Q: The target is a CdiI immunity protein domain-containing protein from Myxococcota, and the binder is an antibody Fv.

Target sequence: MNTRDERLRQFFGGSFHQDWDAEGAASWQDVIKHYAATVPRPLVVGIRNDLEEWLNESANDESQNLPPSFGCDYDPRSDGFTERQWVSQIVAELDRLLQN

Starting binder: VH: DVQLQESGPSLVKPSQTLSLTCSVTGDSIRSDAWSWIRKFPGNRLEYMGYVDPAGETFYNPSLKSRISITRDTSKNQYYLDLNSVTTEDTATYYCANILLSYWGQGTLVTVSA VL: DIVLTQSPATLSVTPGNSVSLSCRASQSVGSYLHWYQQKSHESPRLLIKAASTLESGIPSRFSGSGSGTDFTLSINSVETEDFGMYFCQQSYSLPLTFGGGTKLEIK

Folding the sequences together gives this model.
Amino acid sequence: MNTRDERLRQFFGGSFHQDWDAEGAASWQDVIKHYAATVPRPLVVGIRNDLEEWLNESANDESQNLPPSFGCDYDPRSDGFTERQWVSQIVAELDRLLQN
Amino acid sequence: DVQLQESGPSLVKPSQTLSLTCSVTGDSIRSDAWSWIRKFPGNRLEYMGYVDPAGETFYNPSLKSRISITRDTSKNQYYLDLNSVTTEDTATYYCANILLSYWGQGTLVTVSA
Amino acid sequence: DIVLTQSPATLSVTPGNSVSLSCRASQSVGSYLHWYQQKSHESPRLLIKAASTLESGIPSRFSGSGSGTDFTLSINSVETEDFGMYFCQQSYSLPLTFGGGTKLEIK
């Protein structure tokens, strides 16, 4: 079992569950802001690093998708992004939030 | 609705291992990170450590490798072992999620000869 | 370790009056500062997360402010159920640390 995959499953399934946009979040960026504000900073840094590792391992496969078992109910393709593009944007947003 | 409940001995002799169980209901322990915290006489709180969704741990360096946090996902329980206790380890022990938003009721453990 | 210093150690107040509790961090913790209430024989209860966000189910007379190193918990019009210990807690770095507490007691 991949320990990164277990952390990422909790992150995506917990943050982007089936009702993620009903809880006052207007966008996926709002979900990420809430996550970074409530989860202890070192664990946020850990998730940020896990996401970057996932991107780097698949750098030559633009068609790589998040495993369905992660339980992510947001589909970035409905907004014109590949999943890889969206994950890259998550890392950038976390980097911005972690600077303070 | 998540609930946490500590269980274990209330009295431990010096040099022994203090062993506690946290039973979790209302959520799977596999899906979050879970913490141990203690409160000393005099109201000082100390964060002891956590076990994460992958089974990896963090331990407060103040505990000098005496601490072990493990889990049994089939029983939905996680555990604290604190080795080589002294009277300075007398405290109320709490289990909690990583956000420290859900806490057990706490269990007083007295270390005495 | 990040040290959180709470003041005053004890605060005596008549119900109906308002109070402010201070927490100062030894280094910046951004907004990774949280407030808890603990009454006698109870576990800690989360009141305020991320410096200023009121936890669900907590009365609106509680509020939090500050960022970086200086933080304040305010209780507007203290009620008899509010007496007890108050702790701040930082989640900026490991280990997570708590302040020494402020005891809120009836005057």

Where do they meet?

A: The site spans helical residues between Thr3 and Gln10, a stretch from His34 to Leu43 with a short loop at Val39 and Pro40, and Leu98 and Asn100 at the C-terminus. H: and L: mark the binder's heavy and light chains, each numbered sequentially; target residues have no prefix. All structures and effects here are computed, and none is confirmed by experiment.

Q: What happens with isoleucine in place of H:Ser31 and asparagine in place of L:Ser91?

A: Predicted affinity falls. In CDR-H1, the backbone hydrogen bond to Gln10 disappears, and isoleucine only grazes that residue. In CDR-L3, asparagine keeps serine's Pro40 packing and Arg41 backbone bond, and adds a bond to Thr38's backbone. The Gln10 loss may outweigh that gain.

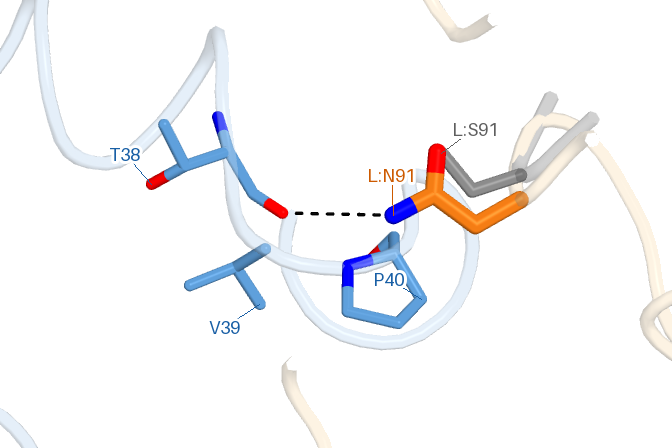
Asparagine in place of L:Ser91 near Thr38, Val39 and Pro40, with the old side chain gray, the new orange and the target blue. Here and below, any dashes link polar atoms that lie close in one sampled model; the text counts only contacts that most of the models share.

Q: And histidine in place of H:Arg30, with tyrosine in place of L:Gly30?

A: This candidate is predicted to diminish binding sharply, and no reliable pose emerges. Mostly neutral histidine is a poor substitute in arginine's salt bridge with Glu6, while tyrosine adds bulk where glycine brushes Asn100. Either could contribute.

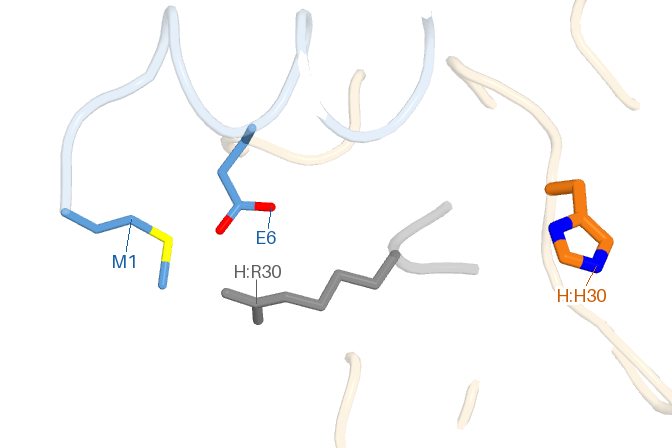
Histidine in place of H:Arg30 near Met1 and Glu6, overlaid on the parent pose.

Q: How about tyrosine in place of L:Ala50 and glutamate in place of L:Ser93?

A: Predicted affinity falls steeply. Tyrosine in CDR-L2 rests on Ala37 as alanine does, and glutamate, like serine, hardly reaches Pro42. The contacts leave the drop unexplained.

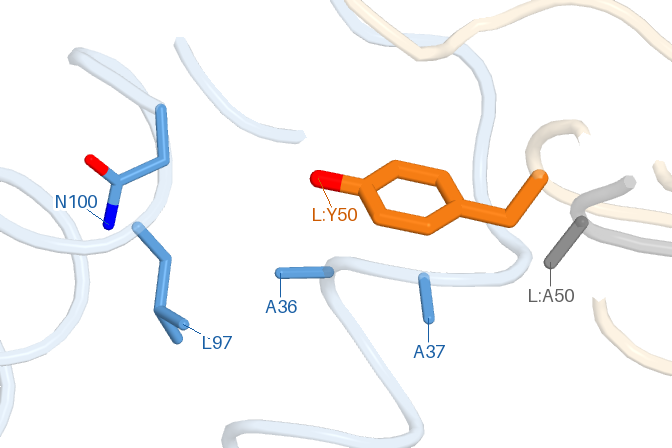
Tyrosine in place of L:Ala50 near Ala36, Ala37, Leu97 and Asn100.

Q: Glutamate in place of H:Ser31, plus tyrosine in place of H:Glu56?

A: Predicted affinity falls a long way, and the binder's placement becomes uncertain. Serine's Gln10 bond is at stake, as is a faint CDR-H2 contact with Thr3 and Arg7. A larger residue at H:31 may fit poorly.

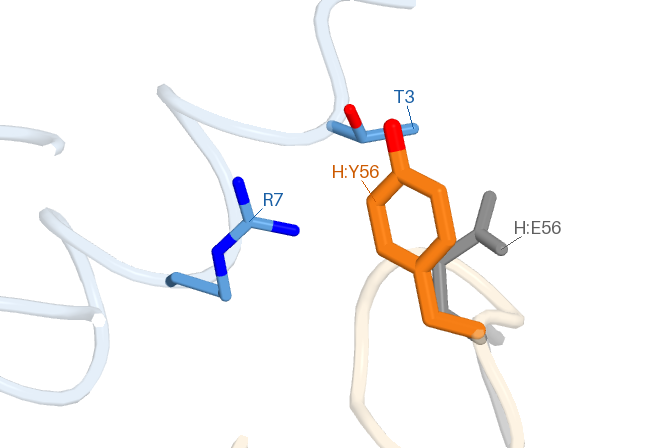
Tyrosine in place of H:Glu56 near Thr3 and Arg7, overlaid on the parent pose.

Q: What of threonine in place of H:Tyr50 and aspartate in place of L:Leu94?

A: They are predicted to diminish binding greatly, leaving no dependable pose. Tyrosine covers Leu43 and leucine covers Pro42, so shorter, polar replacements probably suit this nonpolar patch badly.

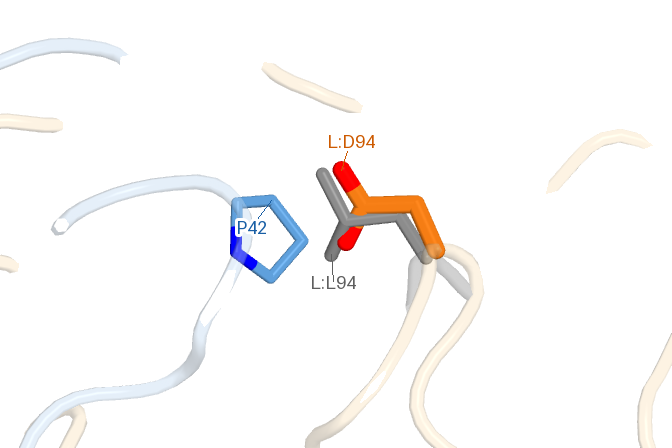
Aspartate in place of L:Leu94 near Pro42.

Q: In CDR-H3, phenylalanine in place of H:Ile98 and alanine in place of H:Leu99?

A: Predicted affinity falls heavily, without a trustworthy pose. Isoleucine sits against Pro40 and Leu43, and leucine against Val39. Enlarging one and trimming the other may spoil a close hydrophobic fit.

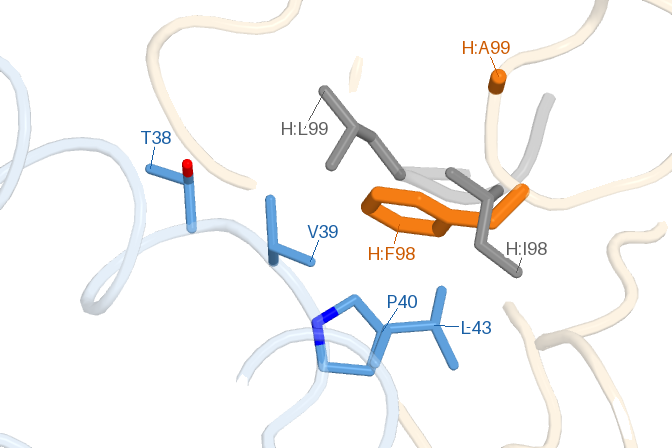
Phenylalanine in place of H:Ile98 and alanine in place of H:Leu99 near Val39, Pro40 and Leu43.

Q: Histidine in place of H:Arg30 again, now with glycine in place of H:Tyr50?

A: The pair is predicted to diminish binding. The pose shifts: histidine leaves Glu6 for Gly13 and Gly14, and glycine makes no lasting contact. H:Asp32 bonds to His34, H:Asp52 meets Leu43, and H:Pro53 moves from Gln10 to Tyr35, while H:Ala54 loses Thr3 and H:Ile98 loses Leu43. The new contacts apparently fail to compensate.

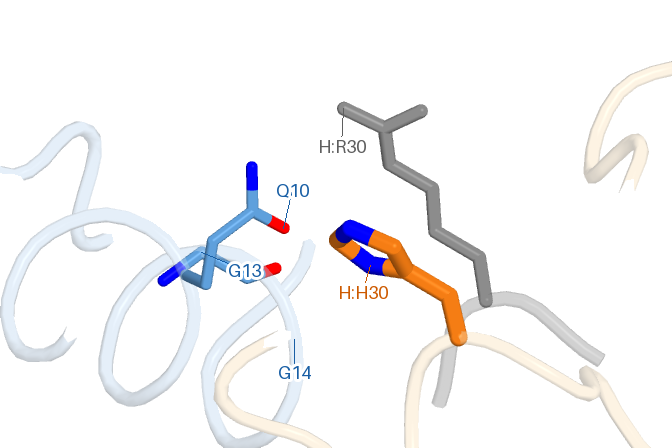
Histidine in place of H:Arg30 near Gln10, Gly13 and Gly14, with the old binder overlaid on the new pose.

Q: Phenylalanine in place of H:Ile98, with tryptophan in place of L:Tyr92?

A: Predicted affinity falls sharply, and the pose is unresolved. Both changes add bulk, one at the contact with Pro40 and Leu43 and the other where tyrosine lies against Arg41, so crowding is plausible.

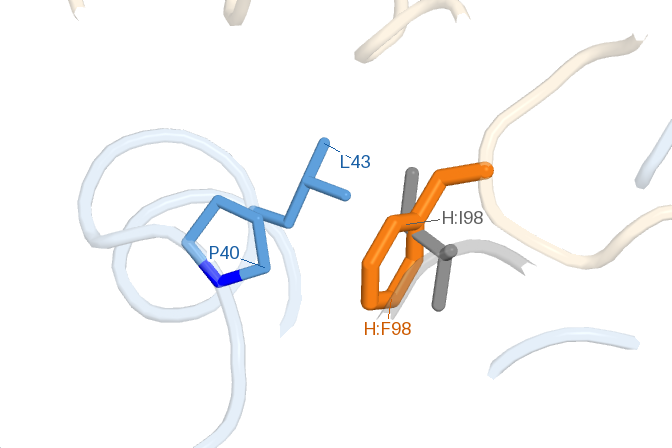
Phenylalanine in place of H:Ile98 near Pro40 and Leu43.

Q: Glycine in place of L:Tyr32 and arginine in place of L:Tyr92?

A: These are predicted to diminish binding markedly. L:Tyr32 in CDR-L1 bonds to Ala36's backbone and lies against Ala36 and Arg41; glycine merely skims Ala37. Arginine keeps the Arg41 packing and bonds to Asn100's backbone, but brings two positive charges together, a likely further cost.

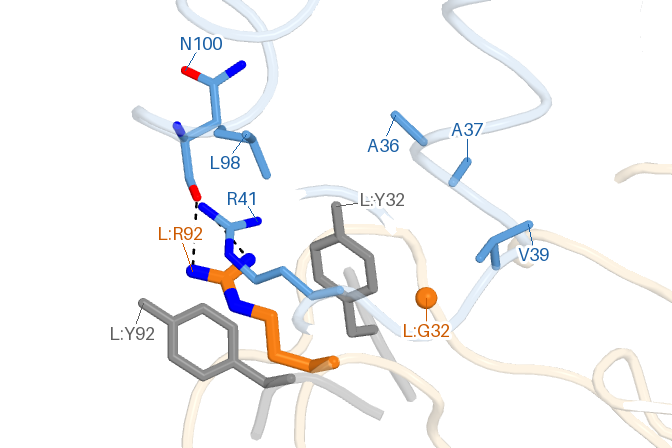
Arginine in place of L:Tyr92 and glycine in place of L:Tyr32 near Ala36, Ala37, Arg41 and Asn100.

Q: What about phenylalanine in place of both H:Ile98 and L:Ser91?

A: Predicted affinity falls far, with no credible pose. Both original residues press on Pro40, where there may be little room for rings. Every candidate with H:Phe98 has lost its pose, though always alongside another change.

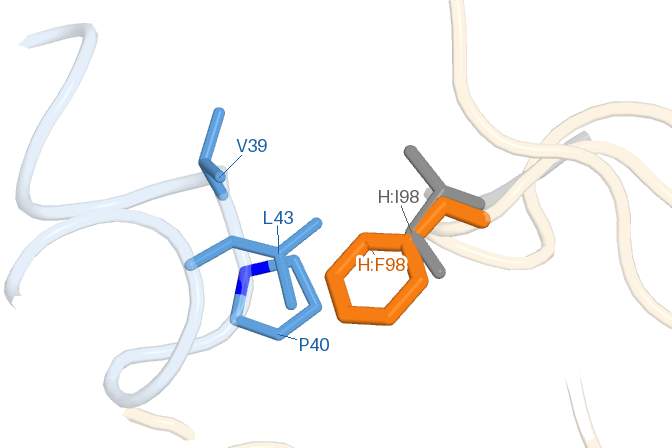
Phenylalanine in place of H:Ile98 near Val39, Pro40 and Leu43, overlaid on the parent pose.

Q: Phenylalanine in place of H:Tyr50, and asparagine in place of L:Tyr32?

A: Predicted affinity falls. Phenylalanine preserves the Leu43 contact, but asparagine loses the Ala36 bond and only brushes Ala36, Ala37 and Arg41. Losing that tyrosine seems the likelier cost, despite framework residue L:Lys49 now reaching His34.

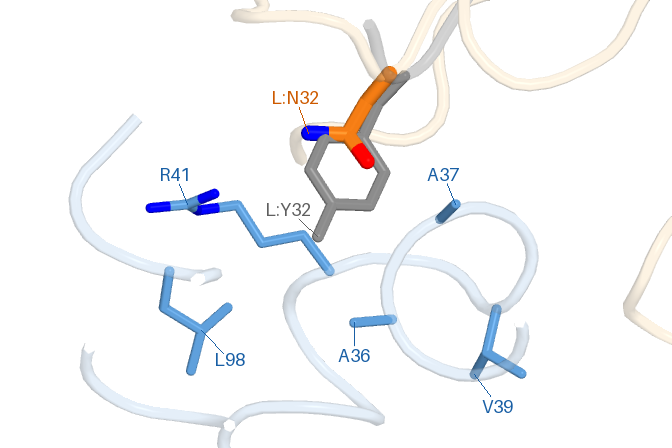
Asparagine in place of L:Tyr32 near Ala36, Ala37 and Arg41.

Q: Leucine in place of L:Tyr92 and alanine in place of L:Ser93?

A: The combination is predicted to diminish binding. Leucine still lies against Arg41, and alanine stays at the fringe of Pro42, so the contacts offer no clear reason.

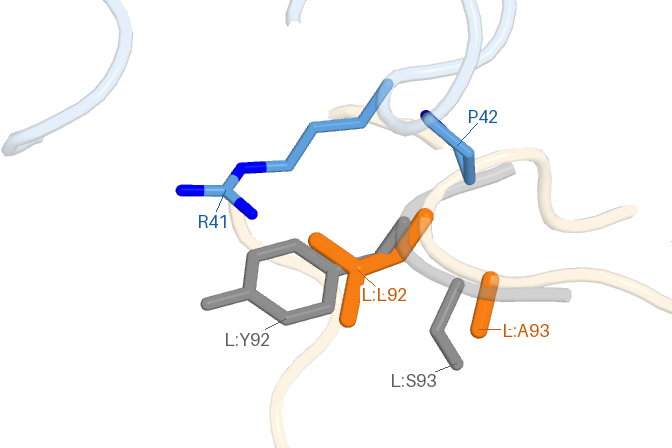
Leucine in place of L:Tyr92 and alanine in place of L:Ser93 near Arg41 and Pro42.

Q: Histidine in place of H:Glu56 and aspartate in place of L:Glu55?

A: Predicted affinity rises, and this becomes the parent sequence. Histidine settles against Thr3, which glutamate only grazes, and H:Arg30 gains a backbone bond to Arg9. L:55 in CDR-L2 has no stable target contact either way. Closer heavy-chain seating may help, but neither change can be credited alone.

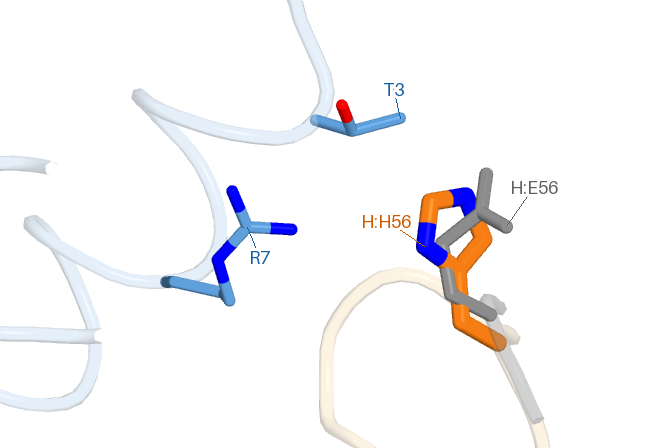
Histidine in place of H:Glu56 near Thr3 and Arg7.

Q: Asparagine in place of H:Asp32, with aspartate in place of L:Tyr92?

A: Predicted affinity falls steeply. Aspartate trades tyrosine's packing on Arg41 for a salt bridge, and H:32 remains marginal to Gln10. The contacts do not explain this; removing H:Asp32's charge might matter indirectly.

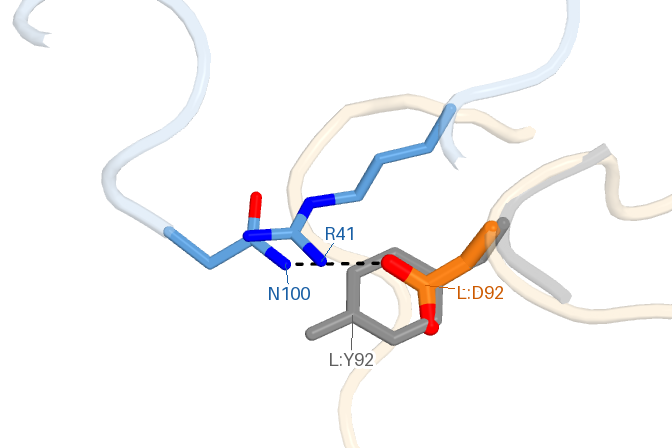
Aspartate in place of L:Tyr92 near Arg41 and Asn100.

Q: Lysine in place of H:Tyr50 and histidine in place of L:Tyr92?

A: They are predicted to diminish binding severely, and no convincing pose remains. Lysine puts a charge where a ring covers Leu43, plausibly a poor match, while histidine shrinks the ring beside Arg41.

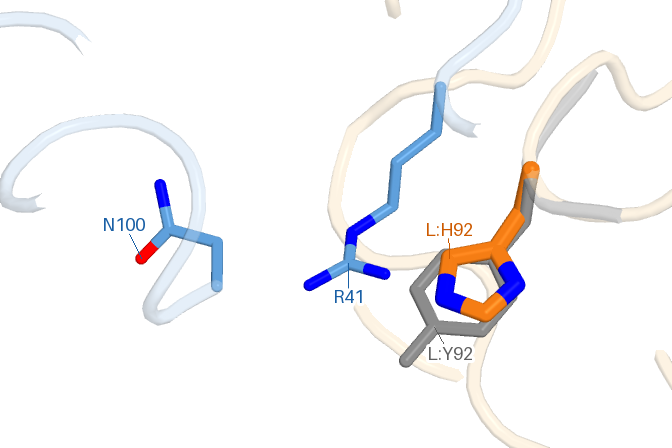
Histidine in place of L:Tyr92 near Arg41 and Asn100, overlaid on the parent pose.

Q: Glutamate in place of H:His56, with aspartate in place of L:Tyr92?

A: This is predicted to boost binding and becomes the parent sequence, retaining L:Asp55. The restored glutamate keeps histidine's hold on Thr3, and H:Asp52 gains a salt bridge with Arg7. L:Asp92 gives up tyrosine's packing and just skims Arg41 and Pro42. Since it also appears in a much poorer candidate, its effect may depend on the accompanying changes.

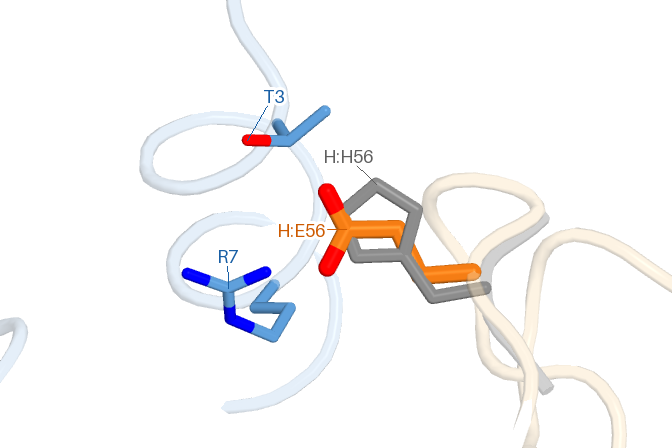
Glutamate in place of H:His56 near Thr3 and Arg7.

Q: Threonine in place of H:Ser31 and isoleucine in place of L:Leu96?

A: Predicted affinity falls. Threonine keeps the Gln10 bond, but isoleucine in CDR-L3 loosens leucine's contact with Pro40, and H:Asp52 loses its Arg7 bridge. These losses seem to outweigh H:Ala54's new contact with Glu6.

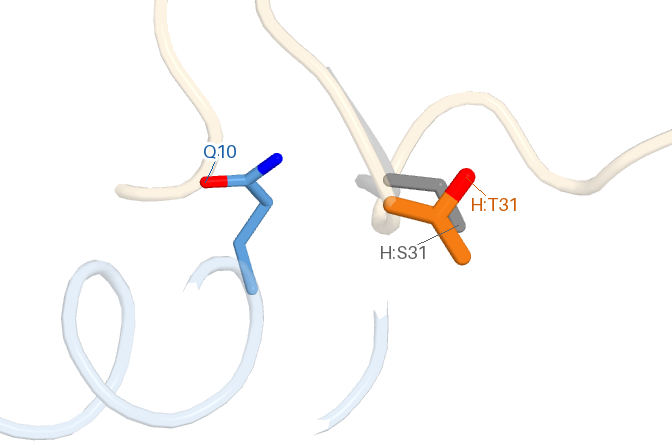
Threonine in place of H:Ser31 near Gln10.

Q: Valine in place of H:Ile29 and tyrosine in place of H:Pro53?

A: The changes are predicted to diminish binding. H:29 stays off the interface. Tyrosine extends proline's Gln10 contact to Glu6 and Arg7, but the bridge between H:Asp52 and Arg7 disappears, perhaps displaced by the ring.

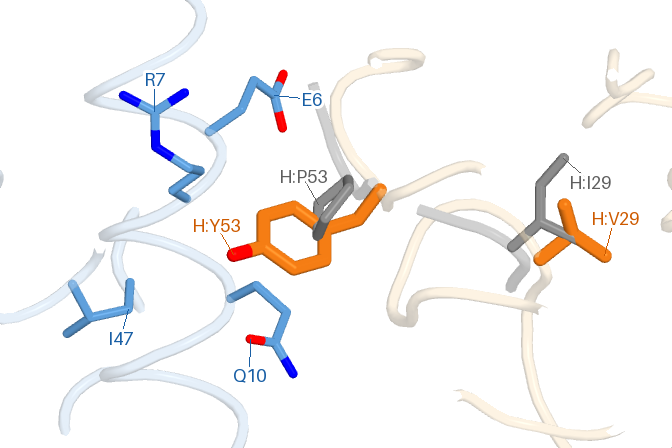
Tyrosine in place of H:Pro53 and valine in place of H:Ile29, with Glu6, Arg7, Gln10 and Ile47.

Q: Which design is best overall?

A: The current parent sequence, which has a confidently modelled interface and higher predicted affinity than the start. It differs only by aspartate in place of both L:Glu55 and L:Tyr92.

Final binder: VH: DVQLQESGPSLVKPSQTLSLTCSVTGDSIRSDAWSWIRKFPGNRLEYMGYVDPAGETFYNPSLKSRISITRDTSKNQYYLDLNSVTTEDTATYYCANILLSYWGQGTLVTVSA VL: DIVLTQSPATLSVTPGNSVSLSCRASQSVGSYLHWYQQKSHESPRLLIKAASTLDSGIPSRFSGSGSGTDFTLSINSVETEDFGMYFCQQSDSLPLTFGGGTKLEIK

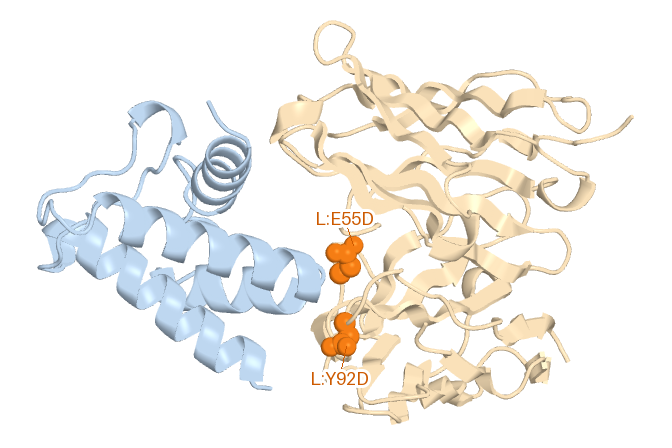
The final complex, with the target pale blue, the binder pale orange and the changed side chains as orange spheres.

Q: What does this target want from a binder?

A: With every change made in a pair, single-position preferences are inferences. The predictions favor a hydrophobic cradle for Val39, Pro40, Pro42 and Leu43: aliphatic H:Ile98, H:Leu99, L:Leu94 and L:Leu96, an aromatic at H:50, and small L:Ser91, whose backbone bonds to Arg41. L:Tyr32 supplies a ring and a hydrogen bond at Ala36, with compact L:Ala50 against Ala37.

Along the N-terminal helix they favor complementary charges, H:Arg30 for Glu6 and H:Asp52 for Arg7, with small H:Ser31 and H:Pro53 at Gln10. They disfavor added bulk around Pro40, short or charged residues against Pro42 and Leu43, and positive charge beside Arg41. An extra contact, even a salt bridge, does not by itself ensure higher predicted affinity.